The target was a Sel1 repeat family protein from Verrucomicrobiota, possibly a single domain of it.

Target sequence: MKSENLLEELEKAHGAPPENLSPALQVLWLAKAGDWEGAHNIAQDMPDPQGAWLHAHLHRQEGDLGNASYWYHRANQPVPSREISIEAEWLDLAAHFTRHSR

The binder was a nanobody, numbered here sequentially along its chain rather than by an antibody scheme.

Starting design: QVQLVESGGGLVQAGGSLRLSCAASGATISNYSITWFRQAPGKEREFVAAVIVDTGMTTYLPSVKGRFTISRDNAKNTVYLQMSSLKPEDTAVYYCGGYDPDDPNYPGKYDYWGQGTQVTVSS

A model of the two together, with the target as the first chain:
Amino acid sequence: MKSENLLEELEKAHGAPPENLSPALQVLWLAKAGDWEGAHNIAQDMPDPQGAWLHAHLHRQEGDLGNASYWYHRANQPVPSREISIEAEWLDLAAHFTRHSR
Amino acid sequence: QVQLVESGGGLVQAGGSLRLSCAASGATISNYSITWFRQAPGKEREFVAAVIVDTGMTTYLPSVKGRFTISRDNAKNTVYLQMSSLKPEDTAVYYCGGYDPDDPNYPGKYDYWGQGTQVTVSS
Repeated sequence: MKSENLLEELEKAHGAPPENLSPALQVLWLAKAGDWEGAHNIAQDMPDPQGAWLHAHLHRQEGDLGNASYWYHRANQPVPSREISIEAEWLDLAAHFTRHSR
Repeated sequence: QVQLVESGGGLVQAGGSLRLSCAASGATISNYSITWFRQAPGKEREFVAAVIVDTGMTTYLPSVKGRFTISRDNAKNTVYLQMSSLKPEDTAVYYCGGYDPDDPNYPGKYDYWGQGTQVTVSS
């Protein structure tokens, strides 16, 4: 699967992720598809700092900002300002983990 | 340092099209995430679309998906927002903002903002 096709598929994600995606990309697929619990289950079992970073994103998505802040710090990442939308952060994470899943 | 300037706004009939430009100067934006926002009178600023300039990855506000396309021209150091099927509710000042998400000093916020360009969609 070409990188550009993967990125389009992630942005349009629905249902279960392809089994060949890395755990990080599965989290991002499920988050985009609206399956927060599925995404959270994978993220919480991933090693830090990647797991913590994705975990933080999911808590920001649900509006639990105190919990999100804890996980951003655990991931050694800044807590995004409210100006950075959930959608923009999702895109940053997707780009990051697409590059680093190789 | 990077400066961003928006252009291309104007008055257009509902159903019409406009292309906005976010032109960068001072440095290349090839490592940047560039976001278009809009702000209508009396409302909070709203995310519209974003692009990761080096990869071309994009995402959109659901209400504009299929009508708006964000793109980039790296040779011109410019990001575009092509708007089609415009509706009166798209009337707003449109801004672009940017940050480098891989900057080791990235503080989790936008580093640069443009001045805005007005889009008015009449019924």

The site on the target combined a helical face with a loop. The helices presented the hydrophobic L7, L91, A94 and A95 among polar residues including E11, K32, E87, D92, H96 and R99, while the loop supplied P78, S81, E83, I84 and S85.

All structures and binding outcomes here were predicted, and none was tested experimentally. Each trial made one replacement in the best nanobody so far, called the reference, beginning with the starting design.

## Trial 1: M57L

M57 in CDR2 lay against the target's L7, L91, A94 and A95. The M57L variant was predicted to bind more weakly than the reference and was dropped. It could not be placed on the target with confidence. Leucine is also hydrophobic, but shorter and branched, so this patch may have needed methionine's reach and flexibility.

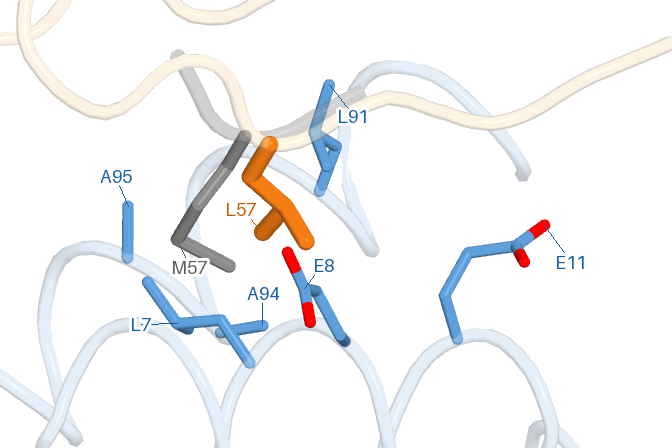
M57L with the old side chain in gray, the new one in orange and target residues, including L7, L91, A94 and A95, in blue. Here and below, any dashes link polar atoms that lie close in one sampled model; the text counts only contacts that most of the models share.

## Trial 2: Y106L

Y106 in CDR3 rested on P78 and I84 of the target's loop. After Y106L, the modelled interface was plausibly much less stable, and the tyrosine stayed. No reliable binding arrangement emerged. Aromatic rings stack well against proline, and the smaller leucine probably could not cover the same surface.

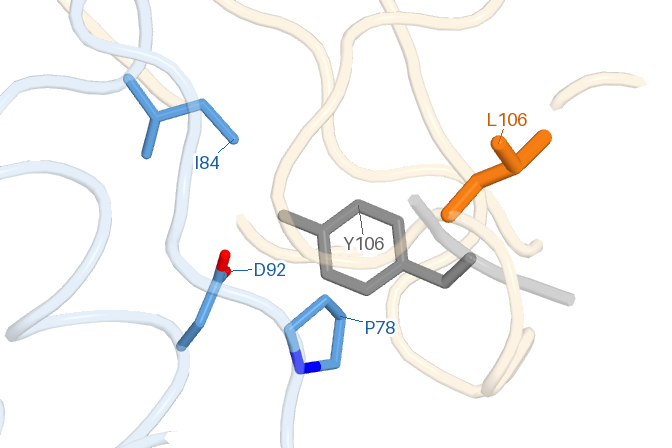
Y106L beside target residues P78, I84 and D92.

## Trial 3: I52V

I52 in CDR2 touched the target's L91 and A95. As a result of I52V, predicted affinity was gained, and this variant became the reference. Valine kept both contacts with one carbon fewer. The contacts did not explain the gain, though a smaller side chain may have fitted more comfortably against the helix.

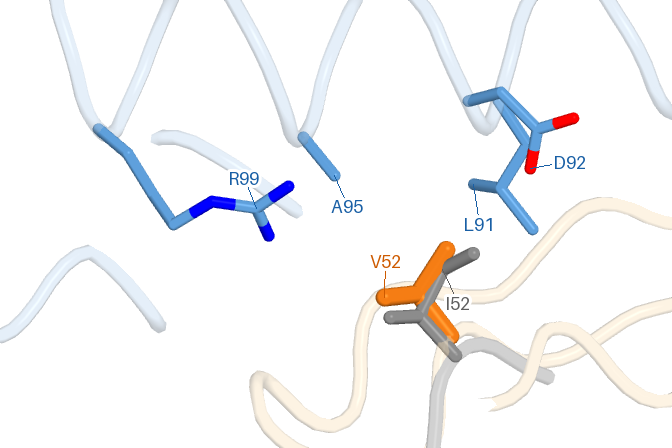
I52V beside target residues L91, D92, A95 and R99.

## Trial 4: D102Y

D102 in CDR3 formed a salt bridge with the target's R99. Judged against the reference, D102Y conferred greatly diminished predicted binding and was discarded. The tyrosine lay against R99 without pairing with its charge, and the binder's Y106 lost contact with the target's P78. The ring apparently found too little new surface to compensate, and may have disturbed CDR3.

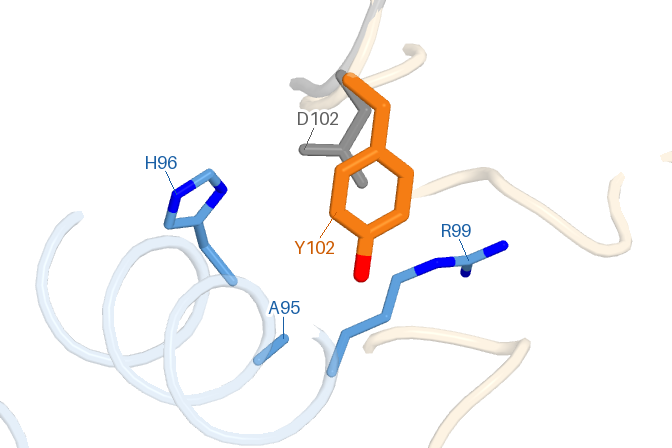
D102Y beside target residues A95, H96 and R99.

## Trial 5: Y110N

Y110 in CDR3 covered E83 and I84 in the target's loop. With Y110N, the binder was predicted to underperform the reference by a wide margin, so the reference stood. Its position on the target was uncertain. Small, polar asparagine probably could not supply the broad face that tyrosine laid over these residues.

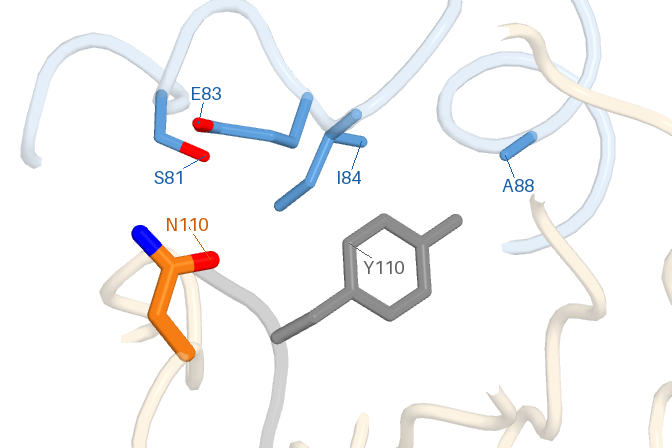
Y110N beside target residues S81, E83, I84 and A88.

## Trial 6: Y99M

The binder's Y99, in CDR3, contacted the target's I84 and D92 and made a hydrogen bond to D92. Variant Y99M behaved as a severely compromised binder in the prediction and was set aside. No dependable complex was obtained. Methionine offers greasy surface but no hydroxyl, so the target's carboxylate had probably lost an important partner.

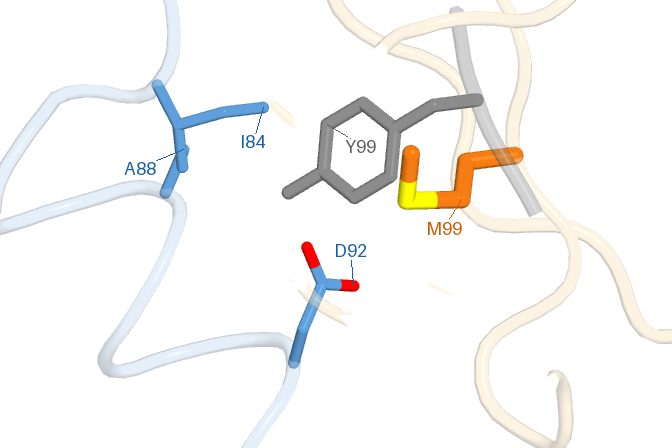
Y99M beside target residues I84, A88 and D92.

## Trial 7: T55I

T55 in CDR2 only grazed the target's L7 and R99. The computed binding of T55I was on par with that of the reference, and the replacement was not carried forward. Isoleucine made fuller contact, with the target's L7 and A95. Added hydrophobic contact thus brought no evident benefit, perhaps because this position lay at the edge of the interface.

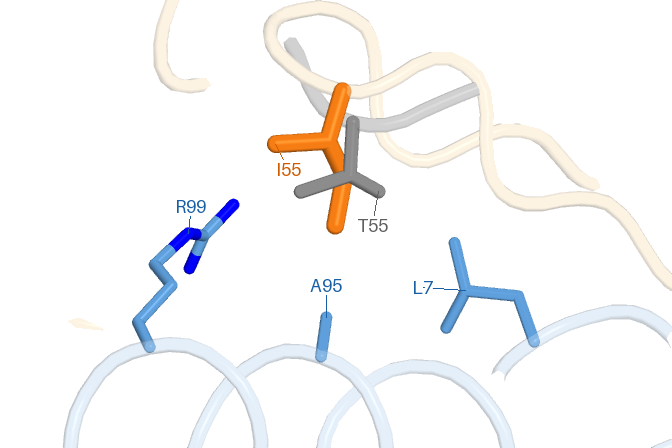
T55I beside target residues L7, A95 and R99.

## Trial 8: D54Y

D54 in CDR2 also made a salt bridge with the target's R99. The predicted interface after D54Y was plausibly far less stable, and the aspartate was retained. The variant had no convincing placement. The lost charge pair, the ring's bulk and a change in the CDR2 turn were all possible causes that this trial could not separate.

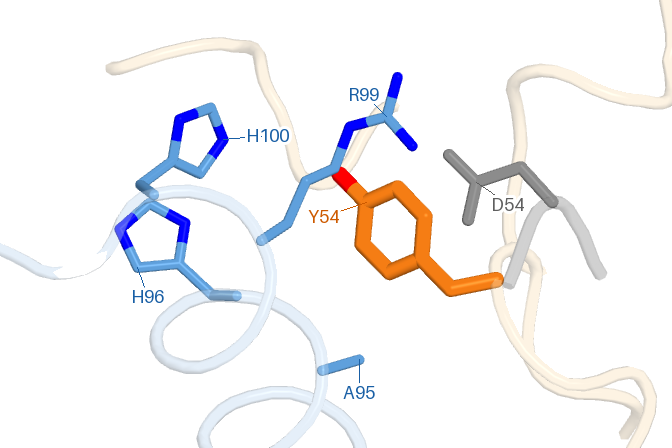
D54Y beside target residues A95, H96, R99 and H100.

## Trial 9: K109I

K109 in CDR3 brushed the target's S81 and I84. Predicted affinity was lost as a result of K109I, leaving the reference unchanged. Isoleucine only skimmed I84, while the binder's Y106 left the target's P78 and its G108 lost the backbone-to-backbone hydrogen bond with the target's S81. The cost therefore seemed indirect, with a β-branched residue perhaps reshaping the neighbouring stretch of CDR3.

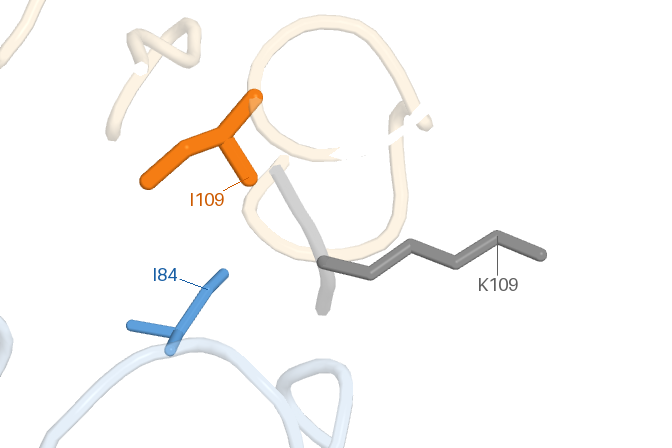
K109I beside the target's I84, with the old binder laid onto the new pose.

## Trial 10: P101V

P101 in CDR3 sat against the target's D92. Relative to the reference, P101V conferred much poorer modelled binding and was not kept. How the variant would meet the target remained unresolved. Valine is similar in size but lacks the ring that restrains the backbone, suggesting that proline helped hold CDR3 in shape.

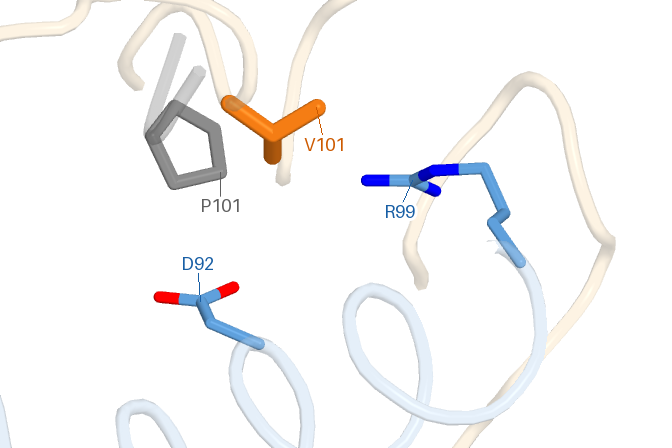
P101V beside target residues D92 and R99, with the variant laid onto the earlier design's pose.

## Trial 11: Y110R

Y110R placed a positive charge where the CDR3 tyrosine met the target's E83 and I84. This binder fell far short of the reference in the prediction and was dropped. No trustworthy complex showed a salt bridge to E83. As with asparagine, the likely problem was the missing tyrosine ring, which a potentially complementary charge did not make up for.

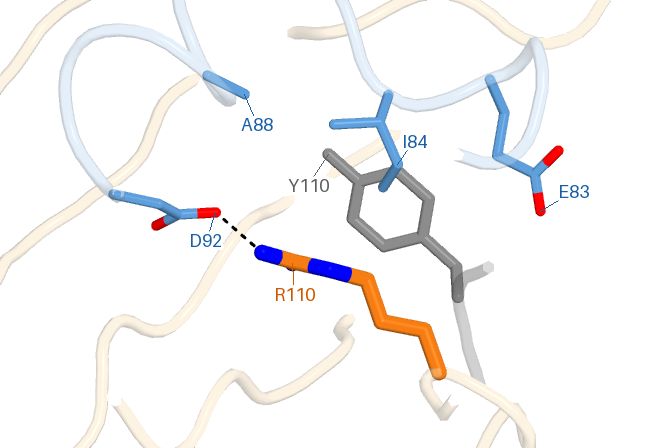
Y110R beside target residues E83, I84, A88 and D92.

## Trial 12: Y99F

Y99F removed only the hydroxyl from the CDR3 tyrosine that touched the target's I84 and hydrogen-bonded to its D92. The variant was modelled as a badly compromised binder, and the reference stood. It could not be positioned reliably. Because the ring was preserved, this result pointed more directly than Y99M to the hydrogen bond as the feature that mattered.

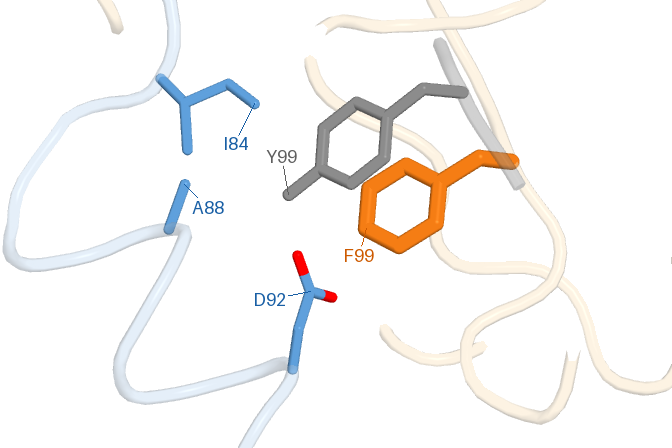
Y99F beside target residues I84, A88 and D92.

## Trial 13: G56D

G56 in CDR2 had no consistent contact with the target. Binding of the G56D variant was predicted to be far weaker than that of the reference, so glycine stayed. No credible arrangement was found, and direct contacts offered no explanation. Glycine can adopt backbone angles that other residues resist, and may have allowed the turn that positioned the binder's D54 and M57.

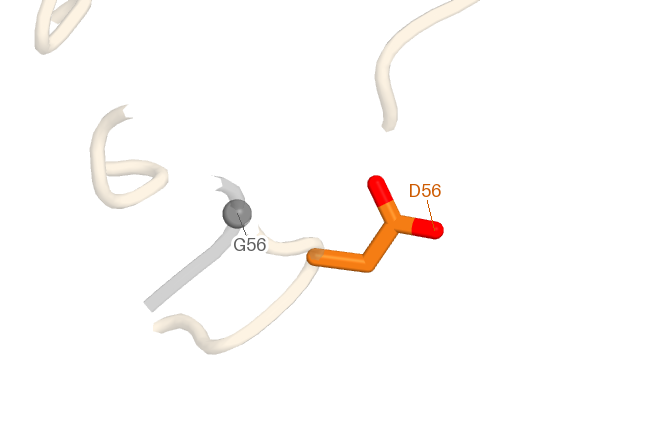
G56D, with no target residue close enough to be drawn.

## Trial 14: G108I

G108 in CDR3 hydrogen-bonded through its backbone to the target's S81, including to that residue's own backbone. After G108I, the computed interface was plausibly much less stable, and the replacement was discarded. The binding geometry was left in doubt. Backbone pairing requires close approach, which a bulky, branched side chain probably obstructed.

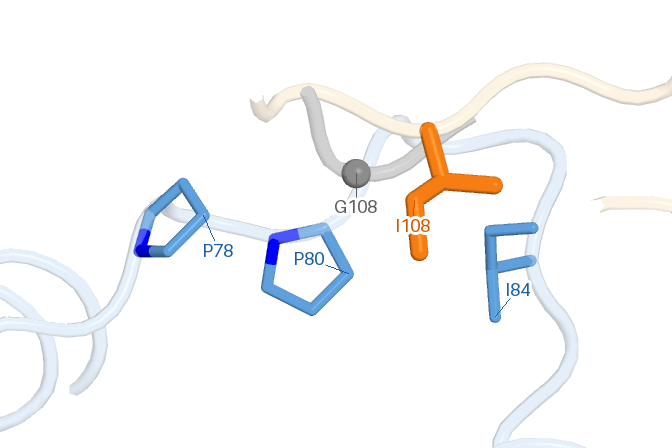
G108I beside target residues P78, P80 and I84.

## Trial 15: D102W

D102W put tryptophan in place of the CDR3 aspartate that paired with the target's R99. Predicted affinity was gained as a result, and the variant became the reference, carrying V52 and W102. Tryptophan settled against the target's D92 and A95, although the binder's M57 lost contact with the target's L91.

The salt bridge was therefore dispensable, yet D102Y had shown that aromatic character alone was insufficient. The larger indole probably succeeded by reaching helical surface that tyrosine had not engaged.

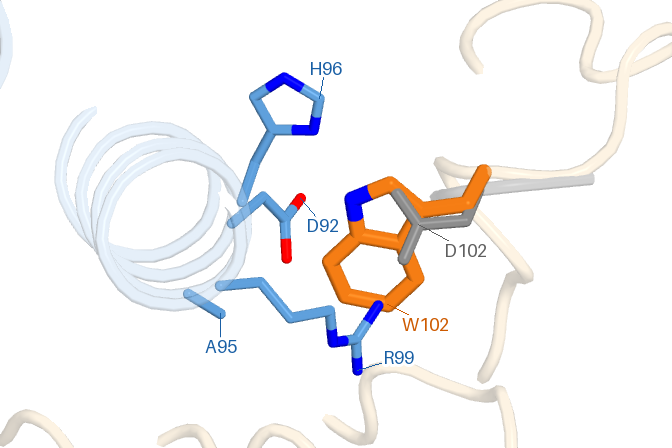
D102W beside target residues D92, A95, H96 and R99.

## Trial 16: S33L

S33 in CDR1 made a hydrogen bond to the target's D92. Judged against the reference, S33L conferred improved predicted binding, and it was carried forward alongside V52 and W102. Leucine gave up that bond and nestled against the target's L91 and D92.

Other binder residues adjusted too. M57 regained the target's L91, while P101 and W102 left D92 for the target's H96, P101 through a backbone hydrogen bond and W102 through packing. The gain could have come from better burial of L91, from this resettling, or from both.

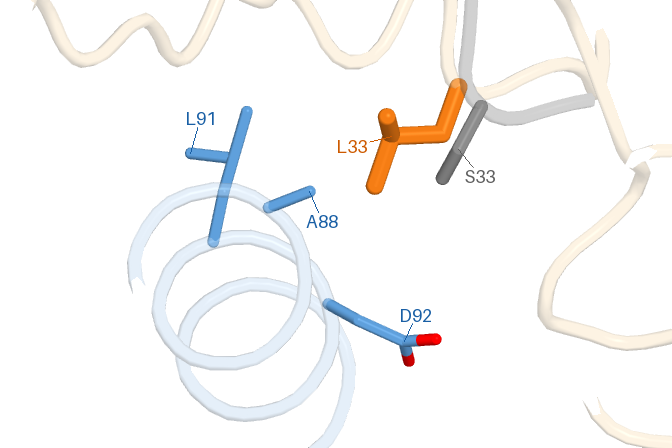
S33L beside target residues A88, L91 and D92.

## Trial 17: Y110H

Y110H substituted another aromatic ring for the CDR3 tyrosine lying over the target's E83 and I84. The binder was predicted to underperform the reference heavily, and tyrosine was kept. Again no dependable complex emerged. Histidine is smaller and more polar, and together with asparagine and arginine it suggested a need for a large, mostly nonpolar ring.

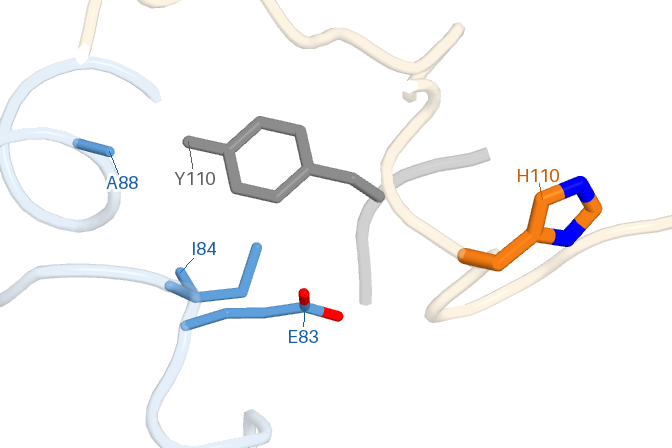
Y110H beside target residues E83, I84 and A88, with the variant laid onto the earlier design's pose.

## The resulting design and its lessons

The best design came from trial 16 and carried S33L, I52V and D102W. It was predicted to bind far better than the starting design, although confidence in its modelled interface was only moderate.

Final design: QVQLVESGGGLVQAGGSLRLSCAASGATISNYLITWFRQAPGKEREFVAAVVVDTGMTTYLPSVKGRFTISRDNAKNTVYLQMSSLKPEDTAVYYCGGYDPWDPNYPGKYDYWGQGTQVTVSS

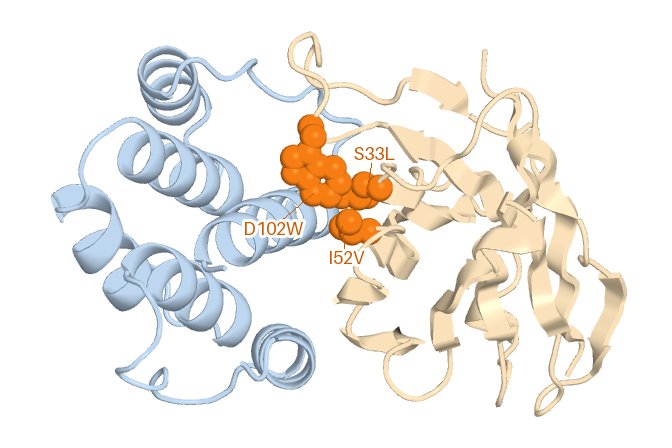
The whole final complex, with the target in pale blue, the binder in pale orange and the side chains that differ from the start as orange spheres.

On the target's helical face, the predictions favored well-fitted hydrophobic side chains. The binder's L33, V52 and M57 gathered around the target's L91, with methionine preferred to leucine at 57, and W102 covered the target's A95, H96 and R99. More hydrophobic bulk was not a general rule, since valine surpassed isoleucine at 52 and T55I made no evident difference.

Polar contacts differed in value. The predictions favored keeping the binder's Y99 and its hydrogen bond to the target's D92, and preferred aspartate to tyrosine at 54, whereas the polar contacts at 33 and 102 could be traded for suitable packing. The binder's T59 also hydrogen-bonded to the target's K32. From the framework, K65 paired with the target's E11, F47 lay against its S85, E87 and A88, and W113 engaged its E83. None of these four binder positions was varied.

At the target's loop, the predictions favored the binder's Y106 over P78, Y110 over E83 and I84, and G108 paired with the backbone of S81. They argued against exchanging these tyrosines for smaller or charged residues, removing the hydroxyl of the binder's Y99, or disturbing G56, P101, G108 and K109, which probably shaped the binder's own loops.